The target is the chromosome partitioning protein ParA from Chloroflexota: MAQIVTIINFKGGVGKTVTSIELATSLARHFGRKTLLIDLDPQASASFYVMEQDHWKMWKNLRGTSANLFEKRDRSFPIHNAIVPDVLQGKAPVIGFDILPSDPNLIDVDLSLADFFGYTILQHYLDELQNDYDYIICDCPPNFNPVTKNSLWASDAYLIPTVPDFLSTYGIGLLQRAVKKLFPAANQQQRFNGPTLVGIVLTRIKQTNLSSTYSDKVIKDYPNQVFTRTISDSVKVAEAADNRLPISAISKPREKEAELQEQFKELAGEFIQRMQNLHLYQ

The starting design is a minibinder of 68 residues: MDPLEKSFEKLLKAIDENFDGPIPATKEELKEIFSPLTKEQAEELAKLYNNAFDGYEEEFEEIIEEVF

Structure prediction before any mutation:
Amino acid sequence: MAQIVTIINFKGGVGKTVTSIELATSLARHFGRKTLLIDLDPQASASFYVMEQDHWKMWKNLRGTSANLFEKRDRSFPIHNAIVPDVLQGKAPVIGFDILPSDPNLIDVDLSLADFFGYTILQHYLDELQNDYDYIICDCPPNFNPVTKNSLWASDAYLIPTVPDFLSTYGIGLLQRAVKKLFPAANQQQRFNGPTLVGIVLTRIKQTNLSSTYSDKVIKDYPNQVFTRTISDSVKVAEAADNRLPISAISKPREKEAELQEQFKELAGEFIQRMQNLHLYQ
Amino acid sequence: MDPLEKSFEKLLKAIDENFDGPIPATKEELKEIFSPLTKEQAEELAKLYNNAFDGYEEEFEEIIEEVF
């Protein structure tokens, strides 16, 4: 059975898309876990991180995108046809990382369709994929719109990438309250009917007193919910996006790339452990 | 405590107390939460809140215009 995880933060610039991409790449490459990344952000940043624009345009027109999941009332879109298998194969020695690409048309999701089915549209489609993947990772836009709510409704867990600054740190509290509010109306207990927080990932860590102060505050405020592995701030992350090659996919990484690749590998290892622990309590 | 931290904690408390309600607090309570802030701080707090809780953008814009 696939474990489904939403990657979410309402604060921009926290490394959400990078975390989604690098986690999916590392799970496939370094841990042999068959992983689907579903790009649910209309900016399509994750899609363009791993697909050339001409490839994406052809795929959208011939096969489809995540936007097609939200278009028809009969929920009959053939999701298997729209999944790009082994999206990094040919560029890197990565097998088992598939993507369902996004489309700017997601910004136009019909609220009346979401009202008709509640937030179960994505769940309906992901039920077809339960035996095909070890992990399904959903990269959400930075707001609590119907697409994001569909992702959370379908997920076993959610993960919060966080920059250790004031607004990102306090924004965790808002996010948790928004998630909590979504699920009490559907059930008697949160843990049985909504995604569990798998953890908070501290990203873009700098060697400054301010970064350390807010890192310590997050760890204090969320005991046992912060990933041990942190991700350093580096221009190499932006360069990887420009080259359309995740750091975790680089075959012969040099000094800083190797350091970051190890950070993402350790993050993925910790993610597997935390997800296994959630499974034991369910 | 920093005025922005105090305002944020008051907002979180209001959300907790009105968990099943349509908005986190009365208009007057929201004005009190925002009044110690700069306009720029209030706009940042409102933007983050609106990313988390749809449907209150006009209410927060109105409050910011009335306070500042």

The site on ParA combines a helical stretch, running through Leu167, Tyr170, Gly173, Leu174, Arg177, Ala178, Lys180 and Lys181, with loops bearing Phe10, Lys11, Asn143, Phe144 and Phe166. The binder meets it with helix 1, the loop that follows, and helix 3. All structures and binding outcomes here are computed, not measured. Each trial mutates the binder and is compared with the baseline, the best design up to that point.

In trial 1, the binder bearing phenylalanine in place of Leu12 is predicted to perform like the baseline. The ring keeps leucine's contacts with the target's Leu174 and Arg177 and extends to Tyr170 and Gly173. The binder's Phe8 meanwhile loses touch with Leu174, which may offset the gain. The mutation is set aside.

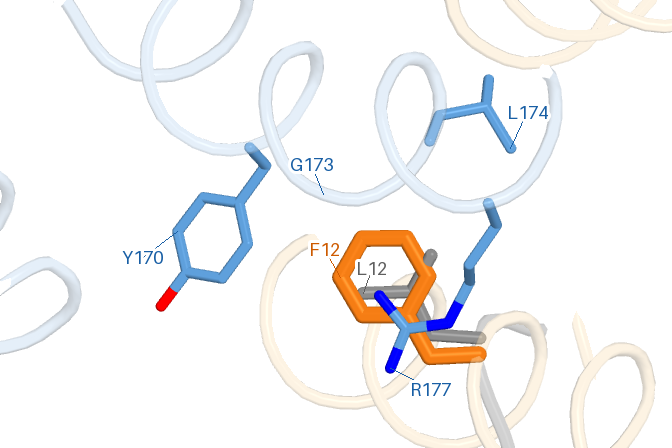
Phenylalanine in place of Leu12 beside the target's Tyr170, Gly173, Leu174 and Arg177, with the old side chain gray, the new one orange and target residues blue. These views use one predicted model apiece and draw its polar contacts as dashes; the text follows the consensus of the predictions, so the two can differ.

Trial 2 puts tryptophan in place of Phe8, histidine in place of Leu12, valine in place of Phe19 and leucine in place of Ala52. Predicted association is strongly disfavored. No reliable complex emerges, so blame cannot be assigned. All the original residues pack against ParA, and the changes plausibly disturb several nonpolar fits at once.

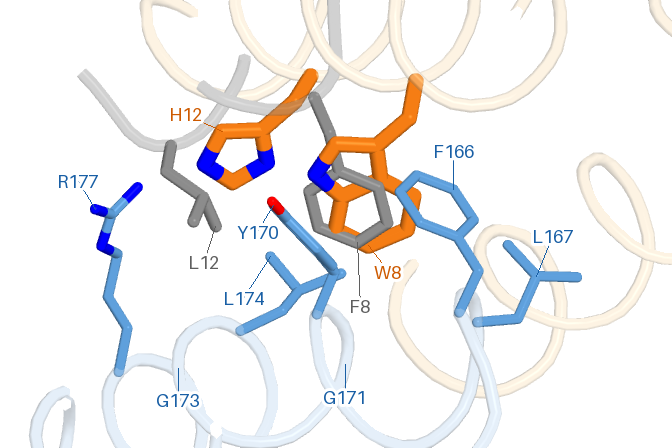
Tryptophan in place of Phe8 and histidine in place of Leu12, with target residues including Phe166, Tyr170, Leu174 and Arg177.

In trial 3, methionine in place of Leu4 appears neutral for predicted binding. Either side chain rests on the target's Phe166, which suggests that the ring accepts both greasy partners. Leucine stays.

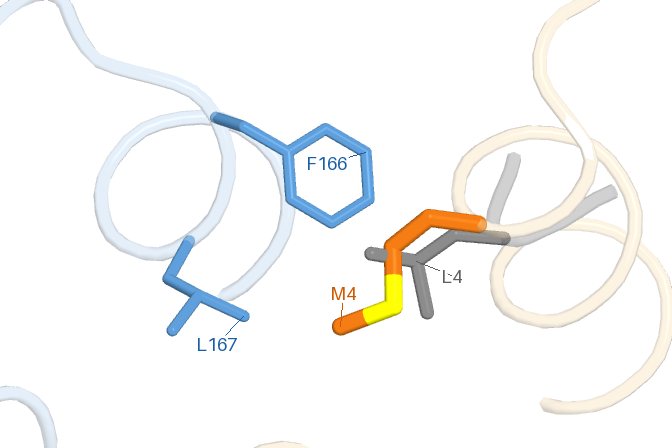
Methionine in place of Leu4, near the target's Phe166 and Leu167.

In trial 4, the binder bearing tyrosine in place of Phe8 and arginine in place of Glu44 is expected to match the baseline. Tyr8 hydrogen-bonds to the target backbone at Tyr170 and Gly173 but gives up packing on Phe166 and Leu174. Position 44, in helix 3, shifts from the target's Leu167 to Phe166. The exchanges seem to balance, and neither mutation is kept.

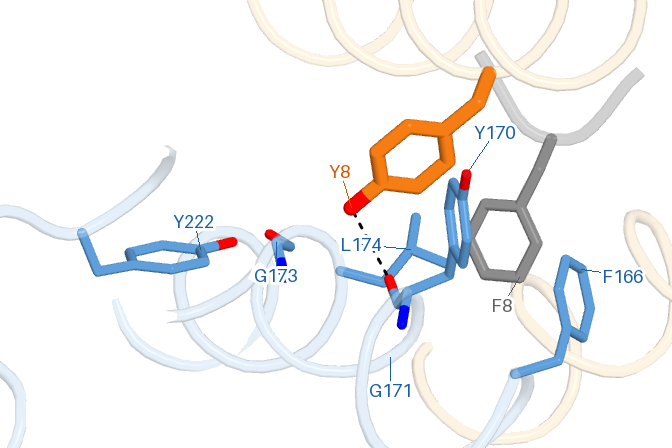
Tyrosine in place of Phe8, with target residues including Phe166, Tyr170, Gly173 and Leu174.

Trial 5 combines aspartate in place of Glu5, methionine in place of Phe8, isoleucine in place of Phe19 and phenylalanine in place of Tyr49. Modelled association is favored over the baseline. Asp5 hydrogen-bonds to the target's Tyr170, where glutamate only packed, while Met8 retains just Tyr170 among its predecessor's partners. In the loop, Ile19 trades the target's Lys180 for Arg177 and adds a backbone hydrogen bond to Lys181. Phe49 settles against the target's Leu174, which tyrosine only grazed, perhaps because a ring without a hydroxyl suits this nonpolar spot. The mutations share the credit and all enter the baseline.

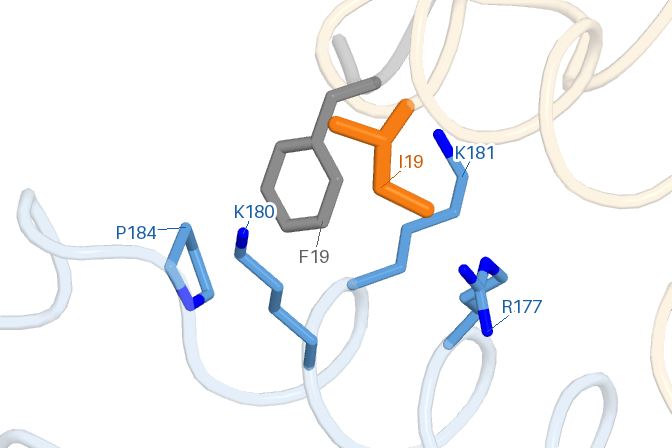
Isoleucine in place of Phe19, beside the target's Arg177, Lys180, Lys181 and Pro184.

In trial 6, methionine in place of Leu4 with aspartate in place of Leu11 appears to compromise predicted binding severely. The binder finds no dependable placement. Since Met4 was tolerated earlier, suspicion falls on Asp11. The binder's Leu11 has no steady contact with ParA, so the charge may instead upset the binder's own packing.

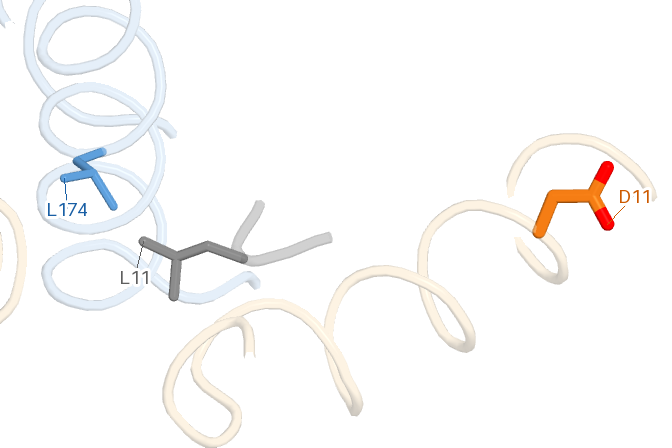
Aspartate in place of Leu11 near the target's Leu174, with the variant laid onto the earlier design's pose.

In trial 7, the binder bearing tyrosine in place of Asp16, tyrosine in place of Leu45, glutamine in place of Asn51 and glutamate in place of Ala52 is predicted to fall far below the baseline. Its position on ParA is uncertain. Tyrosine cannot form Asp16's salt bridge with the target's Arg177, and glutamine may be too long to reproduce Asn51's hydrogen bonds to the target backbone at Phe10 and Pro142. Glu52 brings charge to a spot facing the Phe10 ring, and Tyr45 adds bulk near the target's Leu167. Any of these could contribute.

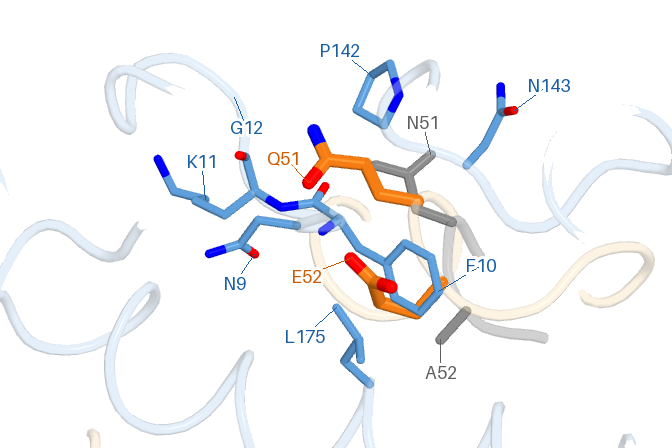
Glutamate in place of Ala52 and glutamine in place of Asn51, laid onto the earlier design's pose near the target's Phe10, Lys11, Pro142 and Asn143.

For the binder of trial 8, carrying leucine in place of Ile15 and histidine in place of Ala52, computed association is heavily disfavored. Position 15 still lies on the target's Arg177. His52 reaches beyond Phe10 to the target's Leu174 and Leu175, while the binder's Leu48 loses the target's Phe10 and Lys11. A polar ring may be wedging into a nonpolar recess, though its effect is not isolated.

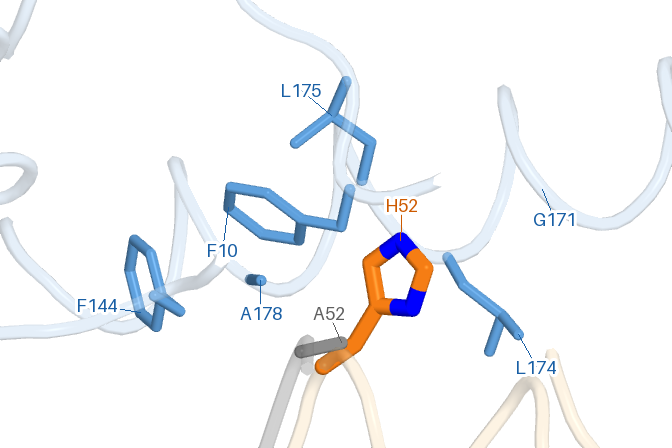
Histidine in place of Ala52, among the target's Phe10, Phe144, Leu174 and Leu175.

In trial 9, lysine in place of Glu44 appears to boost predicted binding. The contacts offer little explanation, since lysine only brushes the target's Leu167, against which glutamate packed. Elsewhere the binder's Leu37 and Asn51 gain the target's Phe166 and Phe144 respectively, but other contacts lapse. Lys44 joins the baseline.

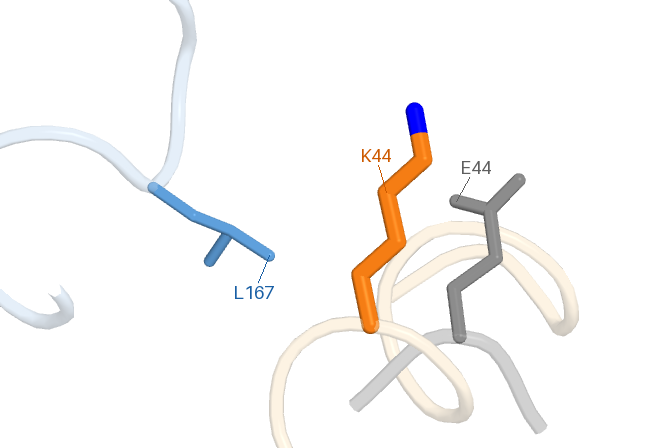
Lysine in place of Glu44, near the target's Leu167.

In trial 10, the binder bearing valine in place of Asp16, glutamate in place of Asp20, isoleucine in place of Leu37 and tyrosine in place of Phe49 is expected to underperform the baseline by a wide margin. No trustworthy arrangement is found. The salt bridge to the target's Arg177 again loses its acid, a plausible cause, but the residues facing the target's Phe166 and Leu174 and the loop near Pro184 change too.

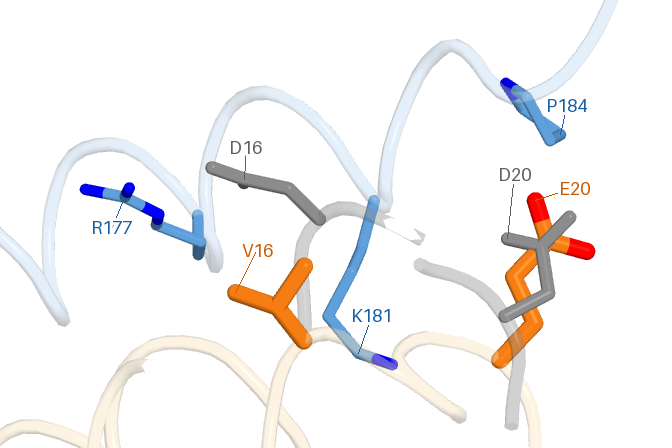
Valine in place of Asp16 and glutamate in place of Asp20, laid onto the earlier design's pose near the target's Arg177, Lys181 and Pro184.

Trial 11 pairs phenylalanine in place of Leu12 with leucine in place of Phe34, and predicted association is favored over the baseline. Phe12 adds the target's Tyr170 to leucine's contacts with Gly173, Leu174 and Arg177; glycine, lacking a side chain, presumably leaves room for a ring. The binder's loop also gains contacts with the target's Lys181 and Pro184. Position 34, in helix 2, has no steady target contact before or after. Because Phe12 alone was neutral in trial 1, the gain may depend on Leu34 or on the mutations adopted since. Both are carried forward.

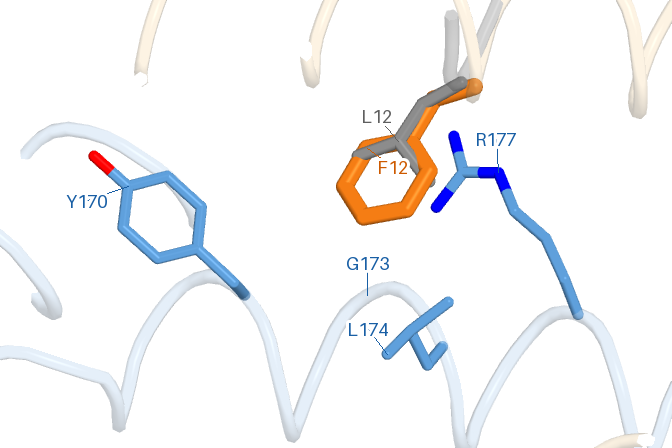
Phenylalanine in place of Leu12, with the target's Tyr170, Gly173, Leu174 and Arg177.

In trial 12, valine in place of Asp5 appears to compromise modelled binding greatly. Valine packs on the target's Phe166 and Tyr170 but cannot supply aspartate's hydrogen bond to Tyr170 or its salt bridge with Lys217. As the sole mutation, it gives good grounds to infer that these polar links outweigh extra nonpolar contact. Asp5 stays.

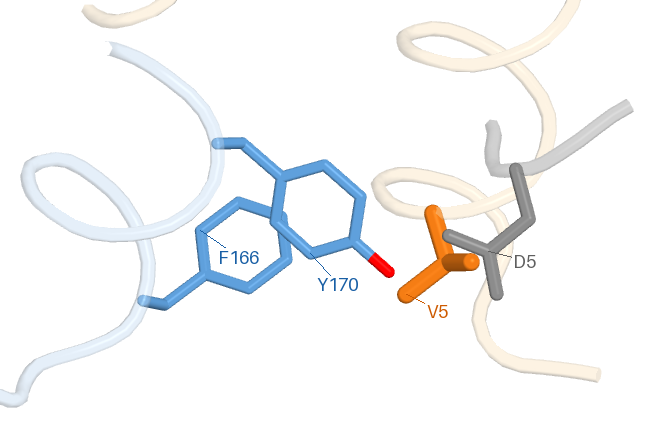
Valine in place of Asp5 near the target's Phe166 and Tyr170, with the old binder laid onto the new pose.

In trial 13, the binder bearing leucine in place of Phe12 and valine in place of Ala52 is predicted to do far worse than the baseline. Leu12 no longer reaches the target's Tyr170. Val52 meets the target's Phe10 and Leu174 as alanine did, but its branched shape is less suited to a helix and may fit poorly. The two effects cannot be separated.

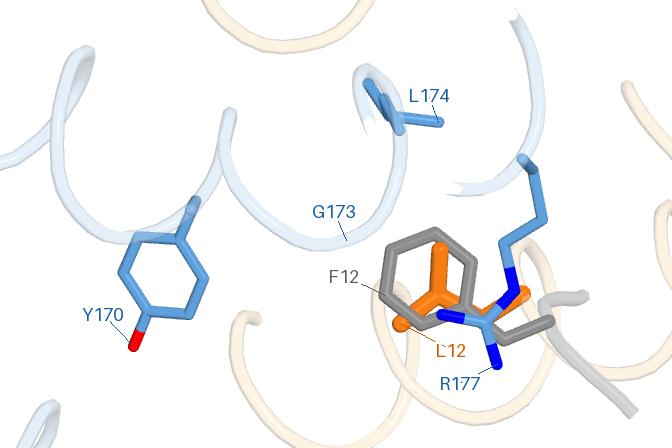
Leucine in place of Phe12, beside the target's Tyr170, Gly173, Leu174 and Arg177.

For the binder of trial 14, carrying tyrosine in place of Phe49 and leucine in place of Ala52, computed association is disfavored relative to the baseline. Tyr49 still packs on the target's Leu174, and Leu52 spreads onto Phe144, Leu175 and Ala178. Yet the binder's Asn51 loses its hydrogen bond to the target's Phe10, and Leu48 slips off the target's Lys11 and Leu167. The added bulk may displace helix 3, although the restored hydroxyl could also matter.

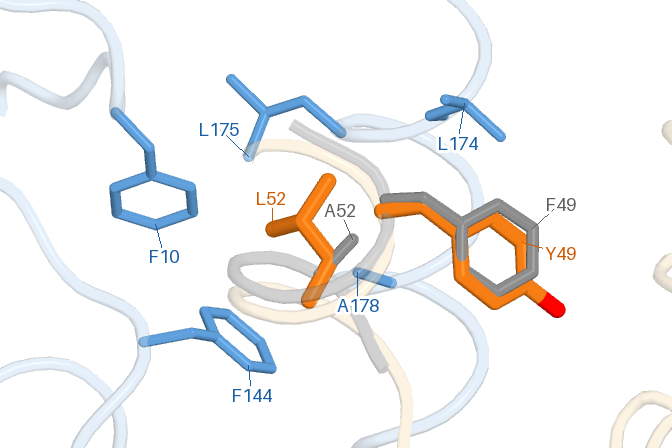
Leucine in place of Ala52 and tyrosine in place of Phe49, with the target's Phe10, Phe144, Leu174, Leu175 and Ala178.

The best design overall is that of trial 11, with Asp5, Met8, Phe12, Ile19, Leu34, Lys44 and Phe49. It is predicted to bind far better than the start, through a confidently modelled interface.

Its sequence is: MDPLDKSMEKLFKAIDENIDGPIPATKEELKEILSPLTKEQAEKLAKLFNNAFDGYEEEFEEIIEEVF

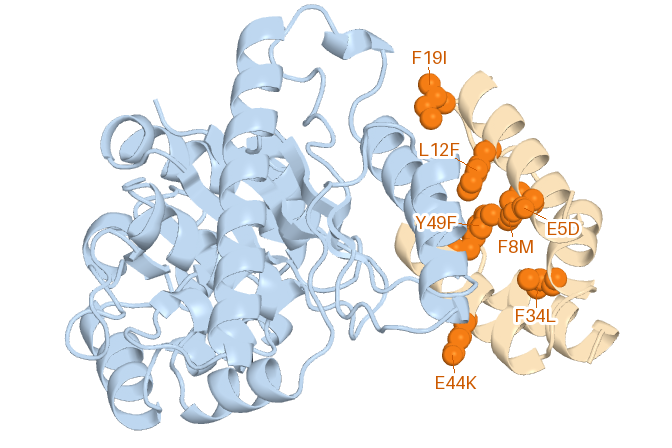
The whole final complex, with the target pale blue, the binder pale orange and side chains that differ from the start as orange spheres.

Against this face of ParA, the predictions favor a nonpolar core bordered by polar anchors. The binder's Leu4, Met8, Phe12, Leu48 and Phe49 together cover the target's Phe10, Phe166, Leu167, Tyr170 and Leu174, while Ile15, Ile19 and Phe53 lie along the target's Arg177 to Lys181. The best-supported anchor is the binder's Asp5, facing Tyr170 and Lys217. The models also favor lysine over glutamate at binder position 44 and, less conclusively, keeping Asp16 opposite the target's Arg177 and Asn51 against the backbone of its Phe10.

They argue against trading these anchors for hydrophobic side chains, putting a charge at binder position 11, or enlarging Ala52. Every variant with a larger residue at 52 is predicted to bind less well, though each carries other mutations too, and touching more of the target there does not rescue it.